The binder covers a face of a putative aspartyl protease from Mucilaginibacter made mostly of strands, with short helical stretches alongside. It is a nanobody, and it reaches this surface with all three CDRs and part of its framework.

Target sequence: MSYNLKVLTNGLVICEISVVNPGTGKTATCNALIDTGAEITLLCPSVFDELEFNDNQLAEGGTSSLDGDGKSKVAIVDMKLPSTNWTSFRTLVYRKDISKRVEYDAIIGVNILRNYQFVYHGAKKTAWLDEV

Starting nanobody: QVQLVESGGGLVQAGGSLRLSCAASGSISGIEGVGWYRQAPGKQRDFLAVIDALGNTYYADSVKGRFTISRDNAKNTAYLQMNSLKVEDTAVYYCAAVVATRPGYEYWGQGTQVTVSS

Co-folded model of the target and the binder:
């Protein structure tokens, strides 16, 4: 089964996602950048905070690598690719400022992408994820 | 299939320490994190700590500075070192593995009781 992704004119690959707080069912929808250069999956603060995590669902910490001084929040969410009825998976998401871009509010990293075949045809401006 | 087995729980006096272990076996590829939770009677399950596949560690405010999560990749085991224990830390402690595969799944252990007496 293939999931078609949107390739922007500048070559970035995005898809719409739904992110669900598994404790309450609160849901946020946003565009996510498909980023094979990211080791983890990030949500910008506005999307993360829309999920309204309780204190019993949150942790803070991390190393000071890509997230500055290590004051990032993490939670577990259910994530869906809304273009399909069958894709839902549970993953760690990290609350982090993402560059001021209107095209996406989230980054899907290799922690998720390594479970799929990702195909990118830059010259044709097409991309998709295949189930393995 | 991932199987998780917790150990190391027991009775301890307030101010004391315990170290919990979470041994993983089975199909462990694709685990993106191992976390610890606890649940006291009549309460919701609380997220305490997680160590991700990169080795980064995250803690709930209630345990930060007192609890330390670590792992030994050679043994496929995660640890929760609990120091300065309080009576309110009394709960069943569970480890869980987060696996971002289709369908999405969390694997849970059976739980280990920790009881902190005053």
């Amino acid at each position: 089964m293939s999931y078609n992704l949107k390739v922007l004119t500048n070559g970035l690959v995005i898809c719409e996602i739904s992110v669900v707080n598994p404790g309450t069912g609160k849901t946020a929808t946003c565009n996510a950048l498909i980023d094979t250069g990211a080791e983890i999956t990030l949500l910008c603060p506005s999307v993360f905070d829309e999920l309204e995590f309780n204190d019993n669902q949150l942790a803070e910490g991390g190393t000071s690598s890509l997230d500055g001084d290590g004051k990032s929040k993490v939670a577990i969410v259910d994530m869906k690719l809304p273009s399909t009825n069958w894709t839902s998976f549970r993953t760690l998401v990290y609350r982090k400022d993402i560059s001021k871009r209107v095209e996406y509010d989230a980054i899907i990293g290799v922690n998720i992408l390594r479970n799929y075949q990702f195909v990118y045809h830059g010259a044709k401006k097409t991309a998709w994820l295949d189930e393995v | 299939q991932v199987q998780l087995v917790e150990s190391g729980g027991g009775l301890v006096q307030a101010g004391g320490s315990l170290r919990l272990s979470c041994a993983a076996s089975g199909s462990i590829s694709g685990i993106e994190g191992v976390g610890w939770y606890r649940q006291a009677p009549g309460k919701q399950r609380d997220f305490l700590a997680v160590i991700d596949a990169l080795g980064n560690t995250y803690y709930a405010d209630s345990v930060k500075g007192r609890f330390t999560i670590s792992r030994d990749n050679a043994k496929n085991t995660a640890y929760l070192q609990m120091n300065s224990l309080k009576v309110e830390d009394t709960a069943v402690y569970y480890c869980a593995a987060v696996v971002a595969t289709r369908p999405g799944y969390e694997y849970w252990g059976q739980g280990t009781q920790v009881t902190v007496s005053s």

Numbering runs sequentially along each chain, without an antibody scheme. At the outset, CDR2 and the nearby framework lie along target residues 56–61 and against V74 and Y94. CDR3 follows the target strand from S88 to T91 and reaches the helix bearing N111 and N115, where CDR1 joins it. All structures and effects described here come from computation, with none measured by experiment. Every substitution is in the binder, and each mutant is built on the running best.

## Mutant 1: D52S and Y59G

D52S with Y59G is a predicted loss for binding. In the starting design, these CDR2 residues form hydrogen bonds, D52 to target Y94 and Y59 backbone to backbone with target E60. The mutant cannot be placed reliably, so its contacts are unknown. Serine may fall short of Y94, or glycine may loosen the paired backbone. The starting design stays.

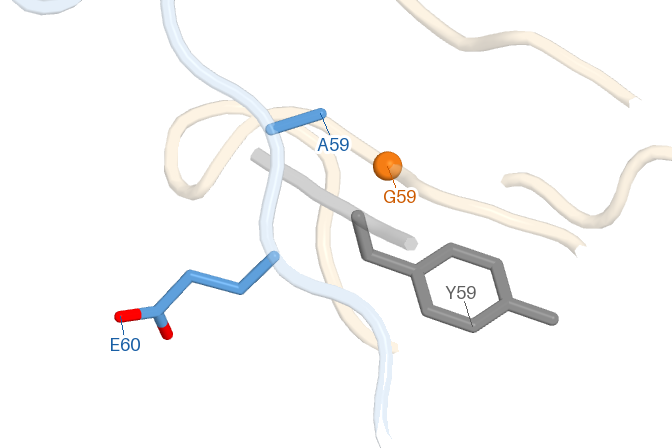
Y59G near target A59 and E60, with the old side chain in gray, the new in orange and target residues in blue. Dashes in these pictures mark polar contacts in a single prediction; the description keeps to bonds found in a majority of the models.

## Mutant 2: N56F, V98S and G104E

Carrying N56F, V98S and G104E, the binder is predicted to interact far more weakly than the running best. Binder N56, in CDR2, only grazes target G62 and T63. In CDR3, V98 rests against target I76 and T91, and G104 pairs its backbone with target S88. No trustworthy pose emerges. Lost nonpolar packing or a crowded glycine site could be responsible, and the set is dropped.

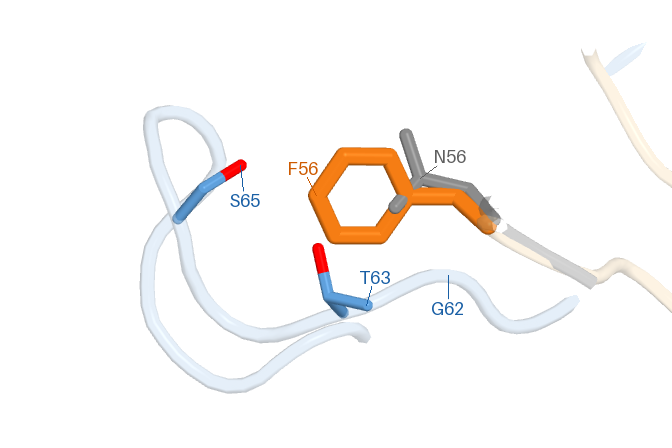
N56F near target G62, T63 and S65, with the mutant laid onto the earlier design's pose.

## Mutant 3: V50W and G104M

With V50W and G104M, predicted affinity falls sharply. V50 in CDR2 sits against target L92, while G104 lies on the target strand at S88. The mutant's position is too uncertain to read contacts from. Both substitutions add bulk where the chains already meet, so crowding is plausible at either site. Neither is kept.

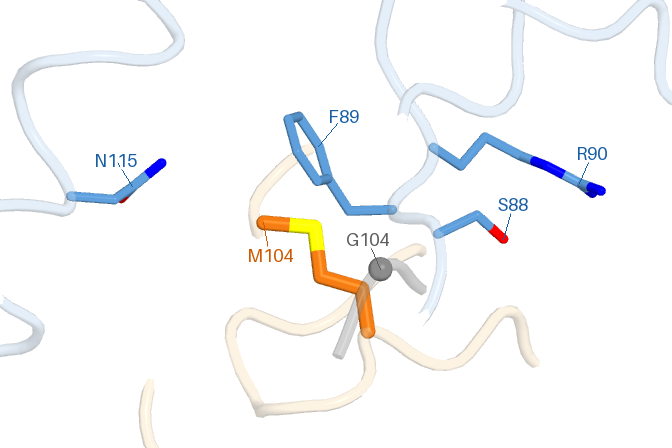
G104M near target S88, F89, R90 and N115.

## Mutant 4: E32D, R102P and P103G

Owing to E32D, R102P and P103G together, the modelled complex strengthens. In CDR1, the shorter D32 preserves the hydrogen bonds to target T91, N111 and the L92 backbone, while its packing shifts from T91 and L92 to N111. In CDR3, P102 gives up arginine's salt bridge to target E131 and contact with W86, and rests against Y116 and E131. G103 makes a backbone hydrogen bond with target S88, which proline only brushed.

Proline has no amide hydrogen to donate, so moving it one place earlier may let the loop pair better with the strand. The credit cannot be divided, and all three carry forward.

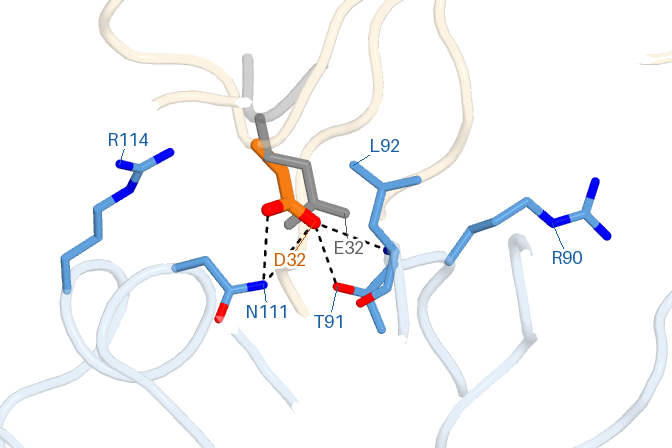
E32D among target R90, T91, L92, N111 and R114.

## Mutant 5: T101S

Relative to the running best, T101S is expected to bind worse. T101 in CDR3 packs against target N115, whereas serine only skims F89, N115 and Y116. The backbone bond from binder G103 to target S88 also disappears. Threonine's methyl group and branching probably help hold the loop in shape, and T101 stays.

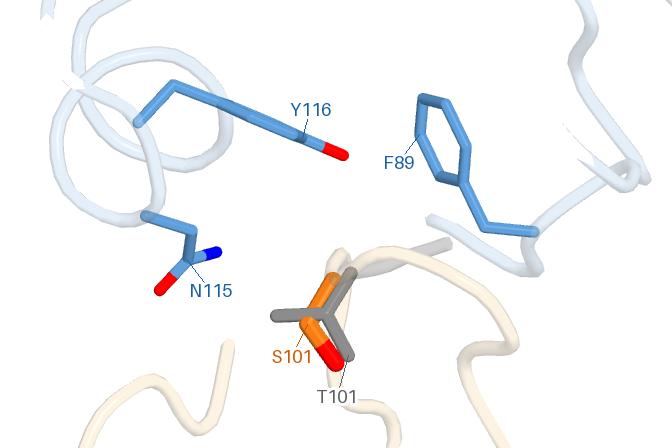
T101S beside target F89, N115 and Y116.

## Mutant 6: D52Y

D52Y greatly loosens the binder's predicted hold. Aspartate both hydrogen-bonds to target Y94 and packs against it, while the tyrosine mutant has no dependable pose. This substitution stands alone, so the loss belongs to position 52. The likely reading is that a large ring cannot replace a compact hydrogen-bond acceptor here. D52 remains.

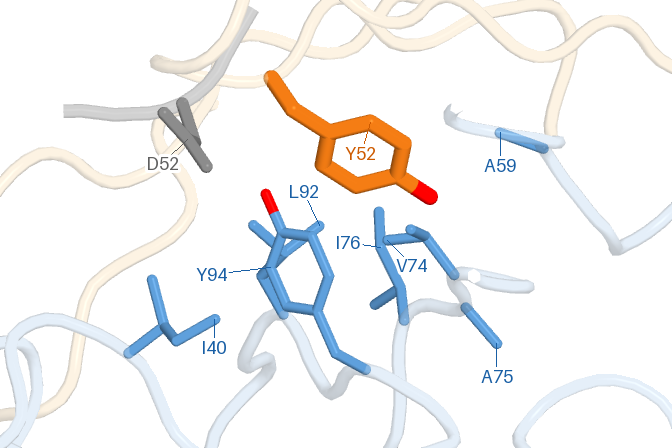
D52Y near target I40, V74, I76, L92 and Y94.

## Mutant 7: T57L and A100S

T57L with A100S is a computed gain for binding. Position 57 in CDR2 stays peripheral, with threonine grazing target G61 and leucine grazing E60 through G62. In CDR3, S100 retains the backbone bond to target N115 and trades alanine's packing on F89 and I112 for a hydrogen bond to T91. Binder D32 loses its own bond to T91.

The new hydroxyl is the more persuasive explanation, although it is not tested alone. This pair joins the running best.

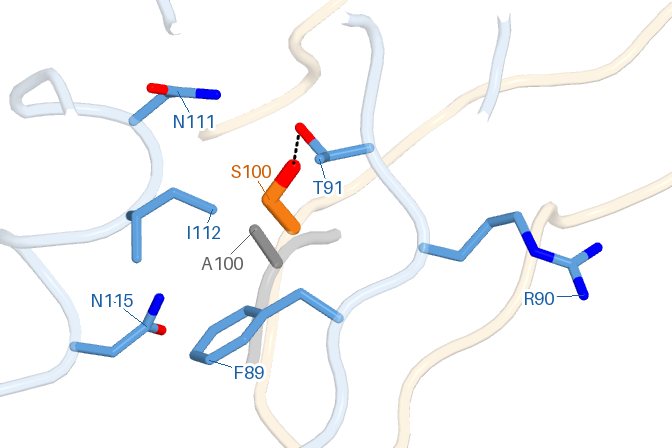
A100S among target F89, T91, I112 and N115.

## Mutant 8: L57T and P102R

Carrying L57T and P102R, the binder forms a weaker modelled interaction than the running best. Position 57 hardly touches the target either way. P102, by now packed against target F89 and N115, becomes an arginine that contacts T87 and restores the E131 salt bridge. Binder D32 regains its bond to target T91, and binder V98 picks up R90.

These added contacts do not explain a loss, though proline's rigidity and packing may be worth more than the ion pair. The running best is unchanged.

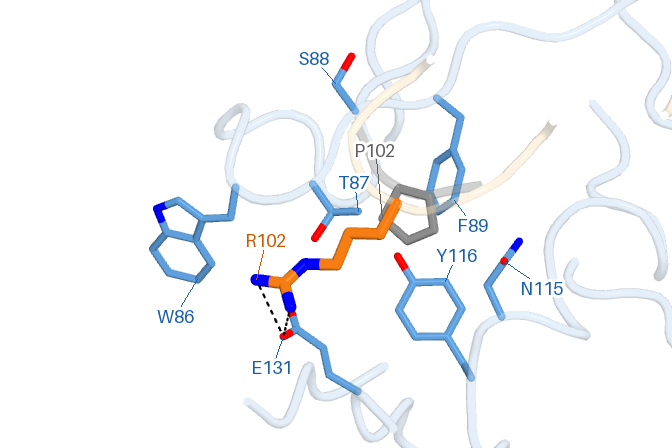
P102R near target T87, F89, N115 and E131.

## Mutant 9: Y58F and G103N

The Y58F and G103N mutant's predicted affinity increases. The CDR2 ring at 58 still lies across target A59, E60, G61, V74 and Y94, and as phenylalanine it also touches T63. N103 keeps the backbone bond with target S88, while binder D32 loses its packing on target N111.

Such small changes leave the cause open. The ring may sit more comfortably without a hydroxyl, or asparagine may steady CDR3. Both carry forward.

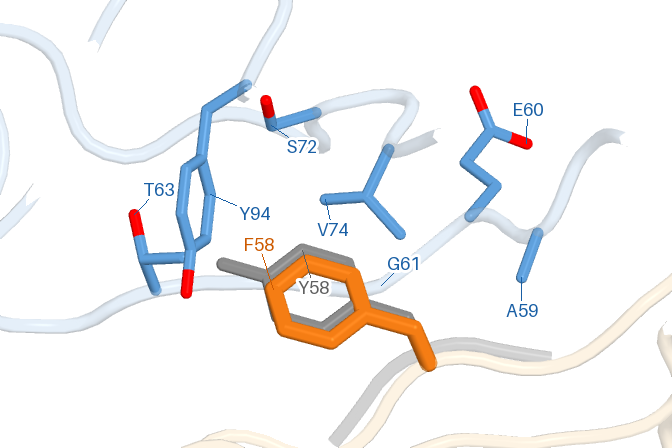
Y58F against target A59, E60, G61, T63, V74 and Y94.

## Mutant 10: D52F and L57D

With D52F and L57D, the modelled complex weakens greatly. F52 packs against target L92 but abandons Y94, and D57 makes no lasting contact. Binder F58 loses target T63, and framework K64 loses its salt bridge to target E60, along with an unfavorable approach to K71.

As with tyrosine, a ring at 52 seems a poor substitute for aspartate, though a new negative charge near target E60 could contribute. Both are discarded.

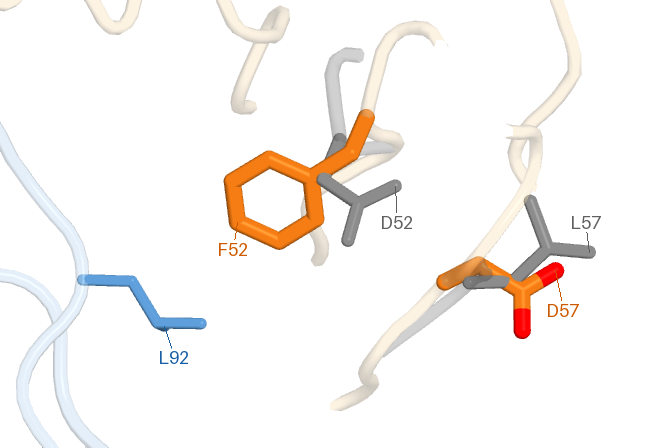
D52F and L57D with target L92, the old binder laid onto the new pose.

## Mutant 11: D32S, N103Y and Y105F

Relative to the running best, D32S, N103Y and Y105F together are expected to bind far worse. D32 now forms a salt bridge with target R114, which serine barely reaches. Y103 leans on target T87 and loses the backbone bond with S88. CDR3 position 105 only brushes target R90 with either ring.

Binder K64 moves away from the like-charged target K71, but the losses at 32 and 103 presumably outweigh that relief. None is kept.

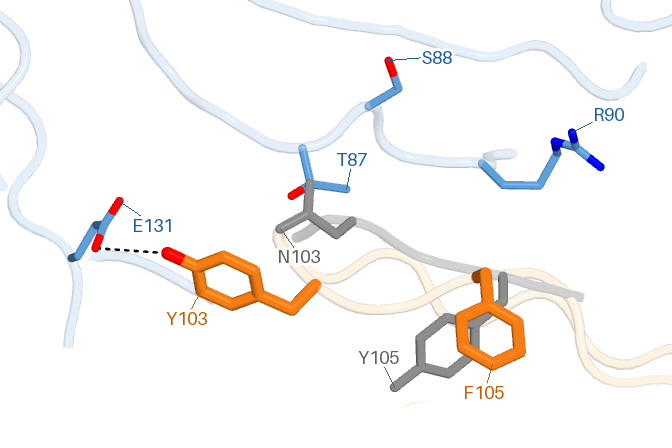
N103Y and Y105F near target T87, S88, R90 and E131.

## Mutant 12: D32L and G104Q

D32L with G104Q loosens the predicted hold. Leucine packs against target N111 but cannot make the R114 salt bridge. G104 lightly touches target S88 through R90, glutamine touches only R90, and binder D52 loses its packing on target Y94. Removing the charge at 32 again accompanies a loss, although glutamine may share the blame. The running best stands.

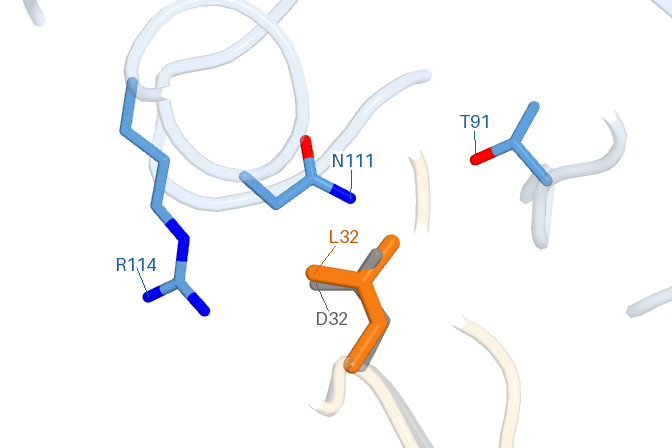
D32L near target T91, N111 and R114.

## Mutant 13: S100T

S100T is roughly binding-neutral in the prediction. Threonine preserves the hydrogen bond to target T91 and the backbone bond to N115, and adds packing on F89, T91 and I112. The site evidently has room for a methyl group but gains little from it. Serine stays.

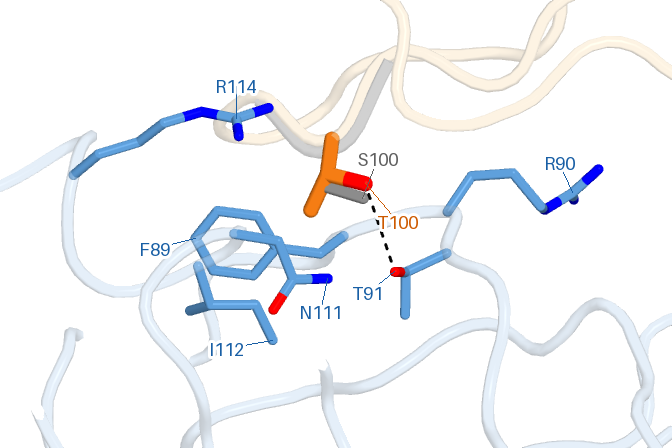
S100T among target F89, T91, N111 and I112.

## Mutant 14: G30E and V98L

Carrying G30E and V98L, the binder forms a computed interaction that about matches the running best. G30 in CDR1 hydrogen-bonds to target R114 through its backbone, while glutamate only skims that residue, forming no salt bridge. L98 keeps target I76 but loses T91. Either these contacts are dispensable or the effects offset each other, and the pair is not adopted.

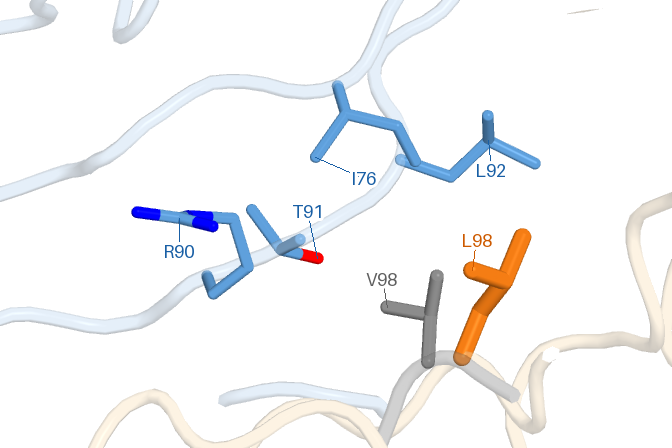
V98L near target I76, R90, T91 and L92.

## Mutant 15: L57T

The L57T mutant's predicted affinity increases. Leucine grazes target E60 through G62, and threonine just G61 and G62. Binder D32 recovers its packing on target N111, while binder F58 loses T63. Direct contacts hardly explain the gain; a branched, strand-favoring residue may simply suit CDR2.

T57 carries forward. In hindsight, P102R looks like the liability in mutant 8 and A100S the benefit in mutant 7, though the backgrounds differ.

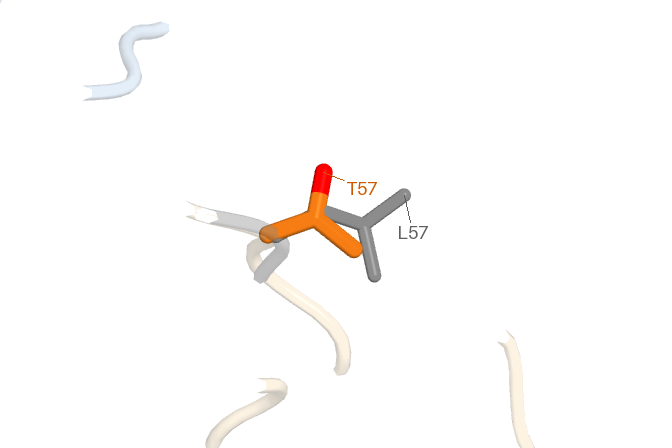
L57T, with no target residue close enough to be drawn.

## Mutant 16: G30N, F58W and G104Y

Owing to G30N, F58W and G104Y, the modelled complex weakens substantially. N30 exchanges the backbone bond to target R114 for a hydrogen bond to N115. W58 keeps the ring's contacts and adds target L66 and S72, while binder V50 gains L92. Y104 merely brushes target F89, and its neighbor N103 loses a hydrogen bond to the target's S88 backbone.

The extra packing may be outweighed by a disturbed CDR3, but no substitution is isolated. All are dropped.

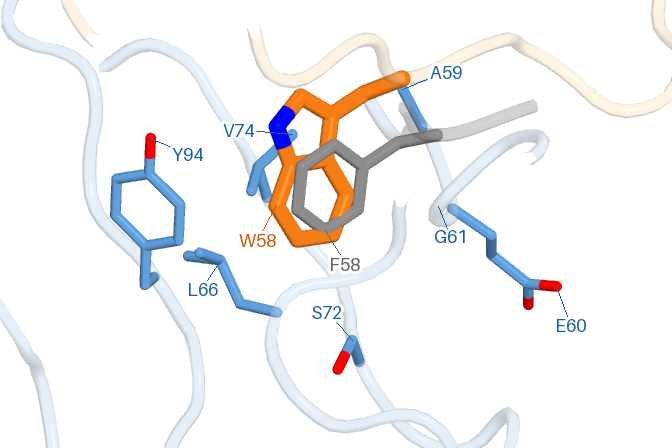
F58W against target A59, E60, G61, L66, S72, V74 and Y94.

## Mutant 17: F58Y and N103T

Relative to the running best, F58Y with N103T is expected to bind far worse. Y58 touches the same target residues as phenylalanine. N103 grips the backbone of target S88 through both its own backbone and its side chain, whereas T103 holds no steady contact. That points toward position 103, without excluding a cost from the tyrosine hydroxyl. Neither is kept.

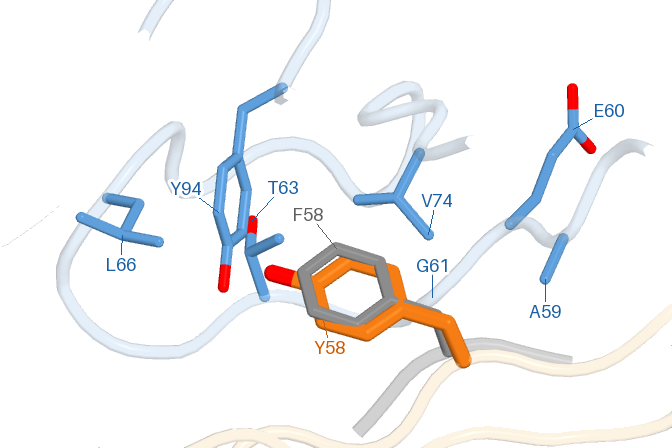
F58Y against target A59, E60, G61, V74 and Y94.

## The resulting design

The overall best is mutant 15, which differs from the start by E32D, Y58F, A100S, R102P and P103N. Its interface is modelled with confidence, and it is predicted to bind far better than the starting nanobody.

Final sequence: QVQLVESGGGLVQAGGSLRLSCAASGSISGIDGVGWYRQAPGKQRDFLAVIDALGNTFYADSVKGRFTISRDNAKNTAYLQMNSLKVEDTAVYYCAAVVSTPNGYEYWGQGTQVTVSS

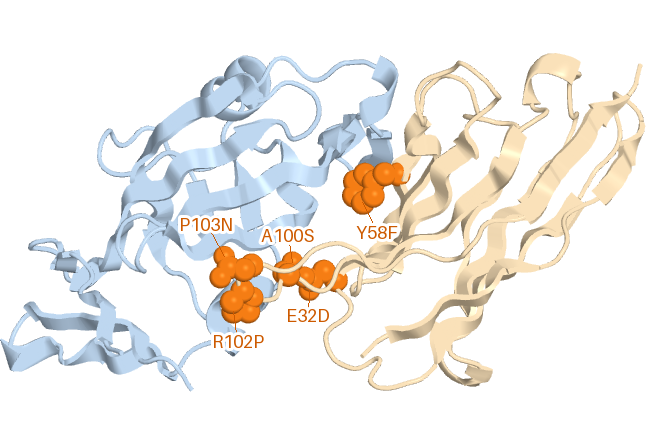
The whole final complex, with the target in pale blue, the binder in pale orange and side chains that differ from the start as orange spheres.

## What this target wants

On the CDR2 side, the predictions favor a compact acceptor, D52, facing target Y94, and an aromatic ring, F58, across target A59–G61, V74 and Y94. Binder F47 and Y59 pair their backbones with target N56 and E60, and binder K64 complements E60's charge. Threonine is preferred to leucine at peripheral position 57.

On the other side, they favor an acid at binder 32 for target R114 and a small hydroxyl residue at 100 for target T91. CDR3 does best with T101 and P102 packing around target N115, and N103 bonding to the S88 backbone. Binder E106 pairs with target R90.

The predictions argue against rings at 52 and serine at 101. Less firmly, since these changes always came with others, they disfavor losing the charge at 32, arginine at 102, tyrosine or threonine at 103, and replacing G104. Added packing alone is no assurance of a predicted gain, and the better designs preserve the polar contacts that align CDR3 with the target's strand and helix.